# Editing a minibinder against an Amycolatopsis ATP-binding protein

The target is an ATP-binding protein from Amycolatopsis.

Target sequence: MTSAHDETPLLRVLVGPPGSGKTTLCQAQLTAGRWGVRVSLDDARARFGVDAHDQSATTRALAWAFHHVDQLLARGFEVTIDATSTTARERSNWLAIAAAHQTPVVAVIVRTPPAVAHERNAARERPVPADVVDGMAARVAALTVADLLGEGFAHVTEHTTAAPEEASS

Starting binder: MSEDENLTKEEFKELLRELSGGEFSPFSDALWSLYQQLRDEGMTVEQAIEQIRIVLEVMRELVEEERR

Modelled complex:
């Protein structure tokens, strides 16, 4: 019975390396009318980023995302952050913004076989270097639900991305 | 002079108030977290603070655009 949490907005943070399928998952949920408004750091970078090696462009993208997430939460929208968020510091940014609105934050760990993540990343318009993907993937592989609950996430789920090439064995 | 002693959270928030005039104080914890992230990535204190200044500039511009 319960009651309770009828339409309480929340902030959702996806966690996974490039190529893990976070954007596909998020868009599928939005098409189904779930997960609120997507805020994507890749889209934010495209807004500022003629020079991808310029840290100023990445920082401007973060400023844009911080501002828009803040505005959406203030207006009562549920928000889903589509970014890798593989380090605790990156996740702490979002936890802090949500705390200013007394908004609970949930995490979705997107688990993908490393070979699939690398293959998908290599096919992107702007691939992340493979060693960077390795580092992010290793951090996510070591990350547990208990770790994220200890960081202050109110709820944590795991999503496993299907591996389409396995169907050919 | 390459040693750059990390700011405490209290020191960072005081500097943030100077940089922003108190504007954006609800973001102070998020900006502290970003500062620490930039330091973990190898930036000096001065470099990390310059990035924080850029964040504040962009946020001011966005607030101004939305009032049009």
């Amino acid at each position: 019975m319960t009651s309770a949490h009828d339409e309480t907005p929340l902030l959702r943070v996806l966690v996974g390396p490039p190529g893990s399928g976070k954007t596909t998952l998020c868009q599928a949920q939005l098409t189904a009318g779930r997960w609120g408004v997507r805020v994507s750091l890749d889209d934010a970078r495209a807004r500022f980023g003629v020079d991808a090696h310029d840290q100023s462009a990445t920082t401007r993208a973060l400023a844009w995302a911080f501002h828009h997430v803040d505005q959406l939460l203030a207006r009562g929208f549920e928000v889903t952050i589509d970014a890798t968020s593989t380090t605790a510091r990156e996740r702490s940014n979002w936890l802090a913004i949500a705390a200013a609105h007394q908004t609970p934050v949930v995490a979705v760990i997107v688990r993908t076989p490393p070979a699939v993540a690398h293959e998908r990343n290599a096919a992107r318009e702007r691939p992340v270097p493979a060693d960077v993907v390795d580092g992010m993937a290793a951090r996510v592989a070591a990350l547990t639900v208990a770790d994220l609950l200890g960081e202050g996430f109110a709820h944590v789920t795991e999503h496993t991305t299907a591996a389409p090439e396995e169907a050919s064995s | 002079m390459s040693e750059d002693e990390n700011l405490t959270k209290e020191e960072f928030k005081e500097l943030l108030r100077e940089l922003s005039g108190g504007e954006f104080s609800p973001f102070s914890d998020a900006l502290w977290s970003l500062y620490q992230q930039l330091r973990d990535e190898g930036m000096t204190v001065e470099q990390a603070i310059e990035q924080i200044r850029i964040v504040l500039e962009v946020m001011r511009e966005l607030v101004e655009e939305e009032r049009r």

All structures and binding effects here are computed, not measured, and may be mistaken.

## Q to R at position 37, Q to S at position 51

Problem: Binder Q37 rests against target R89 and hydrogen-bonds to N93, while binder Q51 touches target Q55 and bonds to T59. How does this mutant compare with the starting design, our first reference?

Solution: Predicted binding is much weaker, and the mutant has no reliable placement. Arginine may repel target R89, and serine may be too short to reach T59.

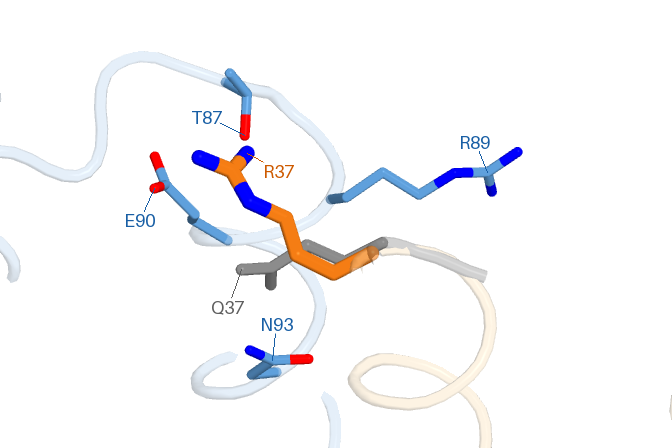
Q to R at position 37, overlaid on the earlier design's pose, with the old side chain gray, the new one orange and target T87, R89, E90 and N93 blue. Here and below, any dashes link polar atoms that lie close in one sampled model; the text goes by what most predictions agree on, which may be fewer bonds.

## F to Y at position 27, S to D at position 33

Problem: Binder F27 lies against target F66, D70 and I97, and binder S33 hydrogen-bonds to target N93 and the R89 backbone. What do an added hydroxyl and a negative charge do?

Solution: Predicted affinity falls sharply, leaving no trustworthy pose. Either group could be costly to bury, since both must give up contact with water.

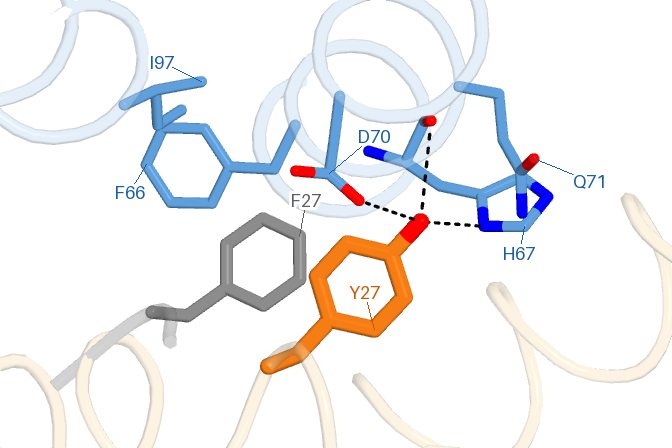
F to Y at position 27, with target F66, H67, D70, Q71 and I97.

## F to L at position 27, E to D at position 66

Problem: Binder F27 contacts target F66, D70 and I97, and binder E66 hydrogen-bonds to target H67. What happens when both shrink?

Solution: The modelled interface improves, and this mutant becomes the reference. Binder L27 keeps target D70 and I97 but loses F66, while binder D66 retains the H67 bond. Elsewhere, binder D40 gains packing against target R89. Leucine may fit more comfortably, though neither edit is tested alone.

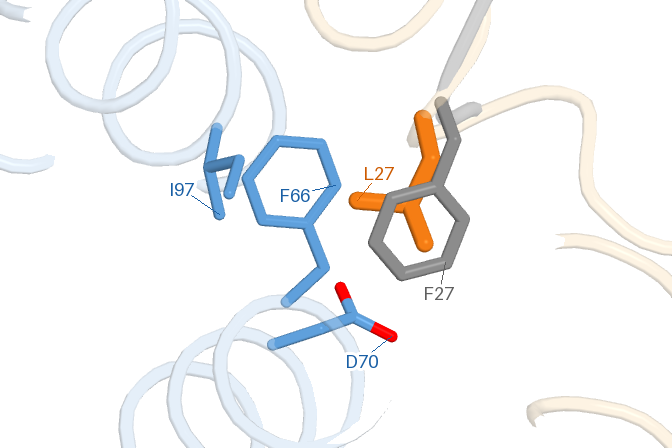
F to L at position 27, with target F66, D70 and I97.

## I to L at position 54, L to Y at position 62

Problem: Binder I54 sits against target T59 and R60, and binder L62 against target W64 and H67. How do an isomer and a ring fare?

Solution: The predicted effect is strongly negative. Binder L54 loses target R60, while binder Y62 has the same partners as before. Isoleucine's branching may suit its site better, or tyrosine may be too bulky.

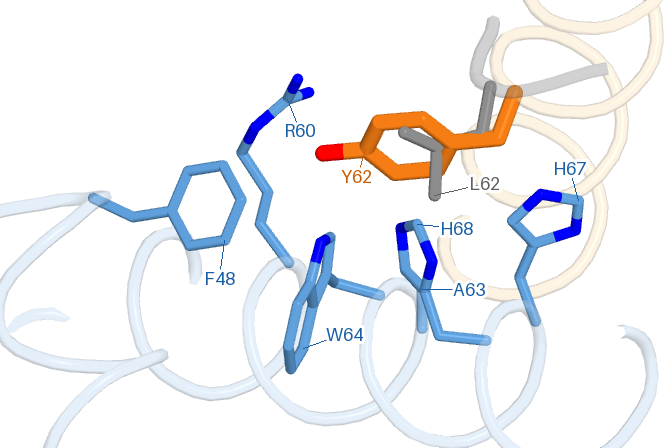
L to Y at position 62, with target F48, R60, A63, W64, H67 and H68.

## L to F at position 34, L to F at position 62

Problem: Binder L34 touches target F66 and makes a backbone hydrogen bond to N93. Binder L62 meets target W64 and H67. What does enlarging both do?

Solution: Predicted binding is weaker. The old contacts survive, binder F34 adds target L62, and binder F62 adds target F48. The contacts don't explain the decline, though both rings tried at binder position 62 accompany losses, which hints at crowding.

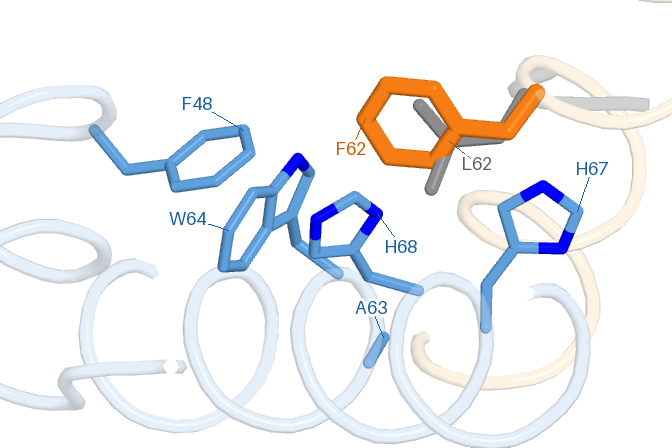
L to F at position 62, with target F48, A63, W64, H67 and H68.

## L to Q at position 31, L to V at position 38

Problem: Binder L31 leans on target F66, while binder L38 only grazes target Q55. What follows from making one polar and the other smaller?

Solution: The modelled interface deteriorates badly. Neither new residue holds a lasting target contact, and binder D40 loses packing against target R89, although binder L62 gains target H68. Glutamine is probably a poor substitute for leucine beside an aromatic ring.

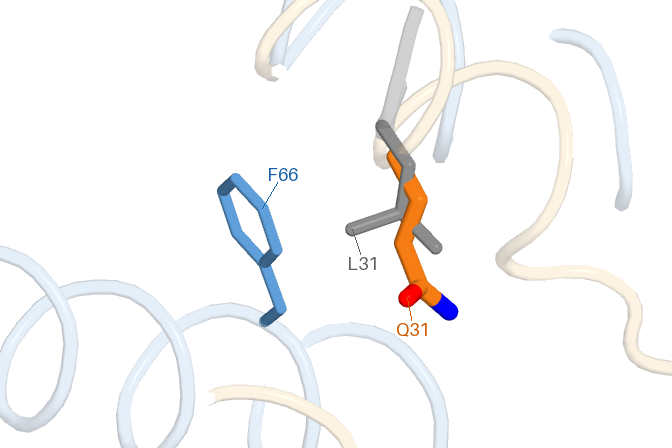
L to Q at position 31, with target F66.

## S to T at position 33, D to A at position 40

Problem: Binder S33 hydrogen-bonds to target S92, N93 and the R89 backbone, and binder D40 forms a salt bridge with target R89. What is the effect of these edits?

Solution: Predicted affinity falls. Binder T33 still touches target S92 and N93 but loses the hydrogen bonds, and binder A40 hardly reaches target R89. Binder Q36 also loses its packing there. Threonine's methyl may misalign the hydroxyl, and alanine cannot pair with a charge.

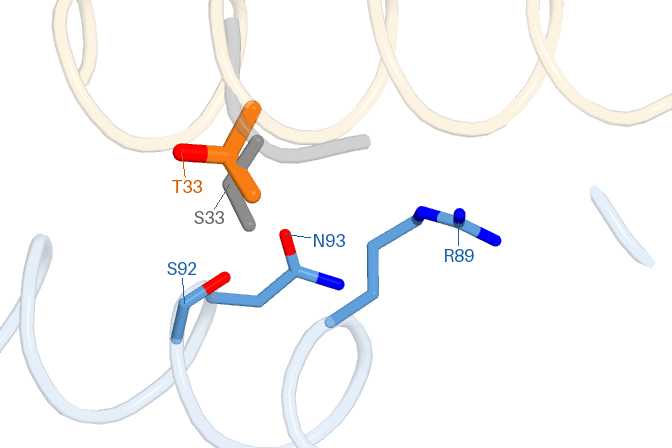
S to T at position 33, with target R89, S92 and N93.

## L to A at position 27, Q to E at position 36

Problem: Binder L27 contacts target D70 and I97, while binder Q36 lies along target R89 and hydrogen-bonds to it. How does trimming one and charging the other play out?

Solution: Predicted binding is far weaker, and the pose is uncertain. Glutamate could in principle pair with target R89, so a gap left by alanine is the likelier, though unproven, cause.

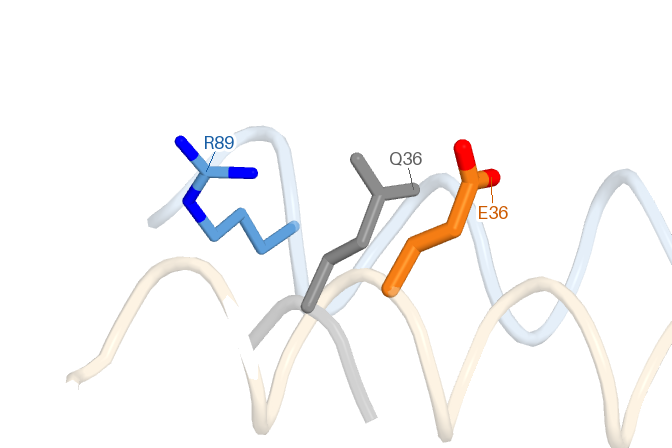
Q to E at position 36, with target R89.

## Q to Y at position 37, M to K at position 43

Problem: Binder Q37 links target R89 and N93, and binder M43, in a loop, touches target Q55. What do a ring and a positive charge bring?

Solution: The predicted effect is heavily negative, with no dependable complex to inspect. Tyrosine may be unable to reproduce glutamine's bond to target N93, and lysine may pack less well than methionine.

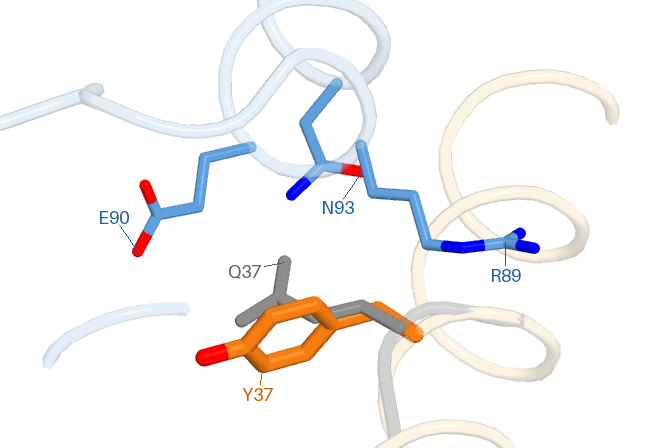
Q to Y at position 37, with target R89, E90 and N93.

## S to D at position 33, Q to N at position 37

Problem: Binder S33 and Q37 both hydrogen-bond to target N93 and also reach R89. How does this pair of polar replacements do?

Solution: The modelled interface deteriorates. Binder D33 bonds only to target S92, and binder N37 just rests against target R89. Even the backbone bond from binder L34 to target N93 disappears, suggesting that this network needs particular side-chain shapes.

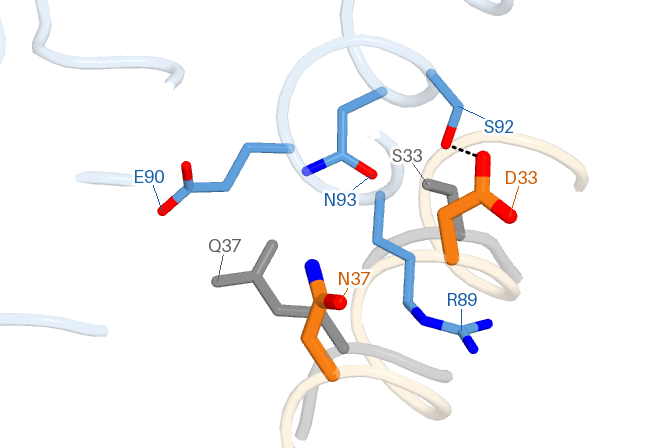
S to D at position 33 and Q to N at position 37, with target R89, E90, S92 and N93.

## S to K at position 25, P to S at position 26

Problem: Binder S25 has no lasting target contact, and binder P26 only brushes target A100. What happens when both change?

Solution: Predicted affinity rises, making this mutant the new reference. Binder S26 hydrogen-bonds to target D70, while binder K25 holds no steady contact. Binder L27 gains target F66, and binder L62 gains target H68. Serine offers a hydrogen-bond donor that proline lacks, a plausible benefit, though lysine may also contribute.

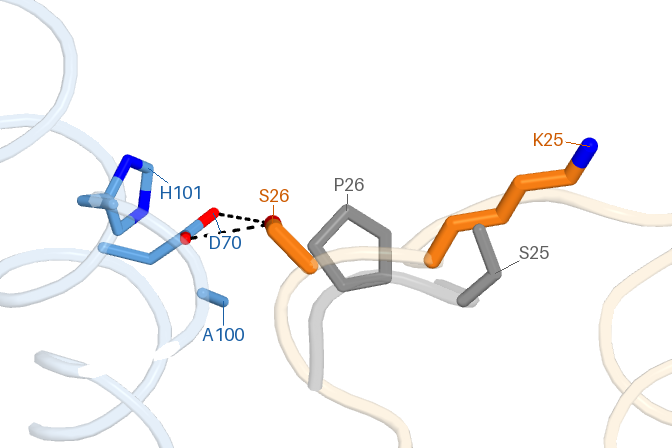
P to S at position 26 and S to K at position 25, with target D70, A100 and H101.

## L to A at position 31, L to I at position 34

Problem: Binder L31 and L34 both press against target F66, and the L34 backbone bonds to target N93. What do other hydrophobic residues do here?

Solution: Predicted binding is much weaker, and no convincing pose emerges. Alanine's shortness and isoleucine's different branching may leave the target's ring poorly covered.

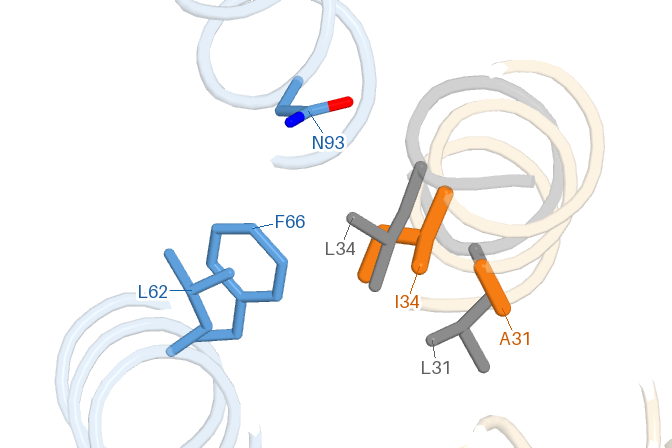
L to I at position 34 and L to A at position 31, with target L62, F66 and N93.

## L to R at position 27, Q to M at position 37

Problem: Binder L27 sits among target F66, D70 and I97, and binder Q37 touches target R89 and bonds to N93. What if the nonpolar site turns charged and the polar site nonpolar?

Solution: Predicted affinity drops steeply. Binder R27 forms a salt bridge with target D70 and a hydrogen bond to H67, but leaves F66 and I97. Binder M37 touches target R89 and E90 without bonding to N93. The new interactions apparently fail to repay the lost ones.

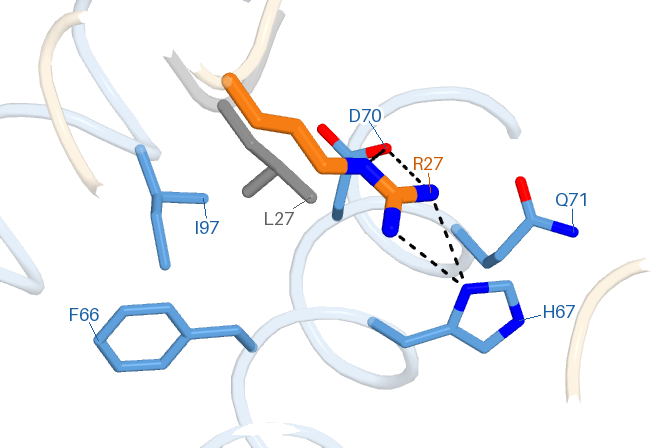
L to R at position 27, with target F66, H67, D70, Q71 and I97.

## Q to N at position 37, Q to T at position 51

Problem: Binder Q37 hydrogen-bonds to target N93, and binder Q51 to target T59. How do shorter polar residues compare?

Solution: The predicted effect is negative. Binder N37 bonds to target S92 and the R89 backbone instead of N93, and binder T51 scarcely meets target T59. Binder L34 shifts from target F66 to target L62. Glutamine's reach probably matters at one or both sites.

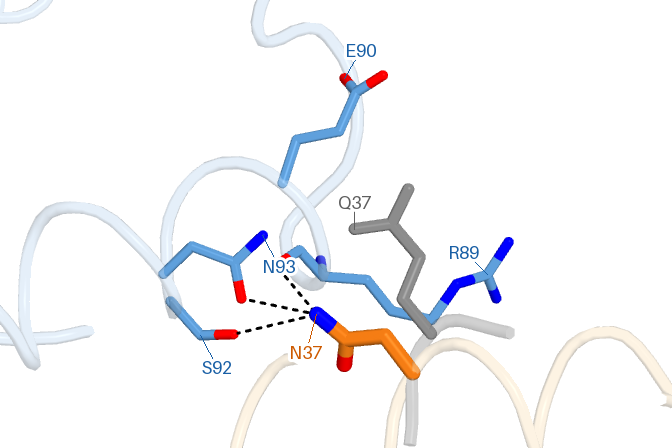
Q to N at position 37, with target R89, E90, S92 and N93.

## L to Y at position 38, M to L at position 59

Problem: Binder L38 makes no persistent target contact, and binder M59 lies against target A63. What comes of these edits?

Solution: Predicted binding is stronger, so this mutant takes over as the reference. Binder Y38 hydrogen-bonds to target T59, and binder L59 meets target H67 instead of A63. Binder A30 gains target F66, while binder L62 loses target H68. Tyrosine seems to span a gap that leucine and valine cannot, although either edit could drive the gain.

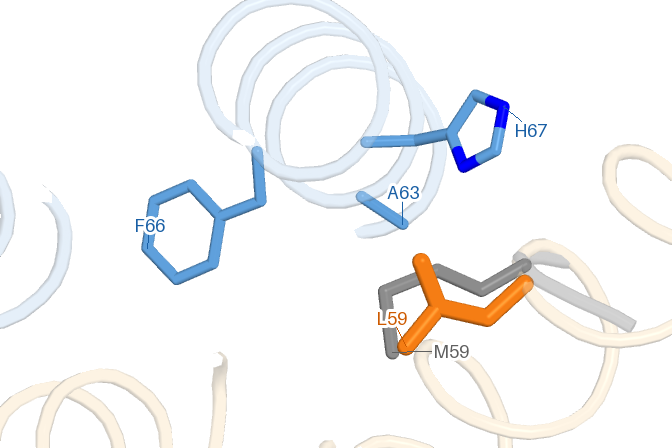
M to L at position 59, with target A63, F66 and H67.

## L to R at position 27, L to Y at position 59

Problem: Binder L27 contacts target F66, D70 and I97, and binder L59 touches target H67. How does arginine fare with this partner edit?

Solution: Predicted affinity is about the same, and the reference stays. Binder R27 again bonds to target D70 and H67, while binder Y59 covers target A63, F66 and H67. Binder S26 loses its bond to target D70, and binder A30 and L31 lose target F66, with A30 gaining A96. Gains and losses may cancel, and the earlier steep drop with arginine may owe much to the accompanying methionine at binder position 37.

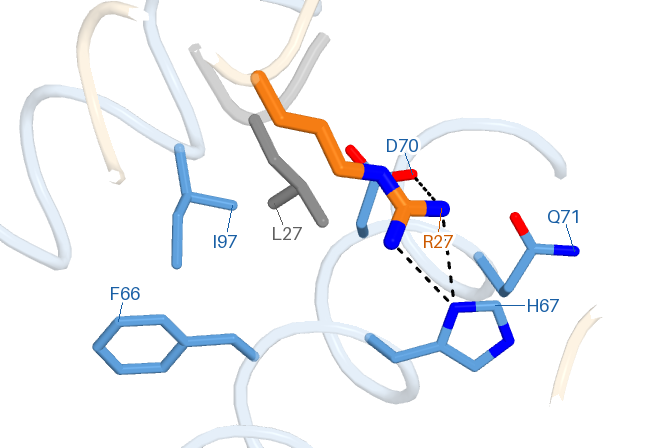
L to R at position 27, with target F66, H67, D70, Q71 and I97.

## What this target wants from a binder

The best design carries S to K at position 25, P to S at position 26, F to L at position 27, L to Y at position 38, M to L at position 59 and E to D at position 66. Its predicted binding is far stronger than the starting design's, and its interface is modelled with confidence.

Final binder: MSEDENLTKEEFKELLRELSGGEFKSLSDALWSLYQQYRDEGMTVEQAIEQIRIVLEVLRELVEEDRR

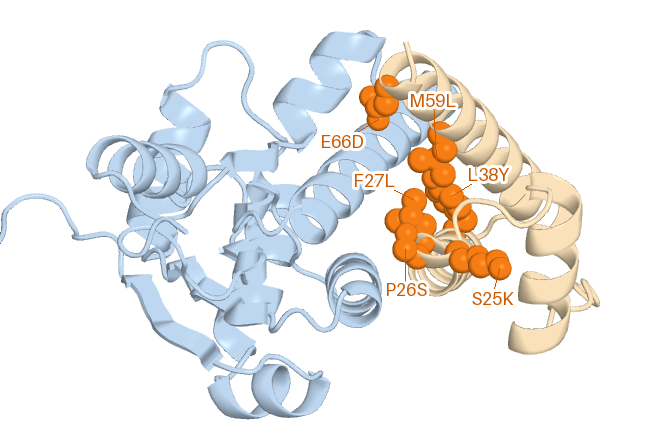
The final complex, with the target pale blue, the binder pale orange and side chains that differ from the start as orange spheres.

The predictions favor medium-sized hydrophobic side chains on the central surface. Binder L27, L31 and L34, with the small A30, cover target F66 and I97. Binder I54, V55, V58, L59 and L62 follow the target helix from T59 to H67.

Around that surface, they favor polar residues of the right length. Binder S33 and Q37 bond to target N93, and binder D40 pairs with target R89. Binder Y38 and Q51 bond to target T59, binder S26 to target D70, and binder D66 to target H67.

They disfavor rings at binder position 62, alanine at 27 or 31, shorter residues at 51, and every replacement tried at 31, 33, 34 and 37. Because all edits come in pairs, these preferences are inferences, and extra contacts alone do not guarantee stronger predicted binding.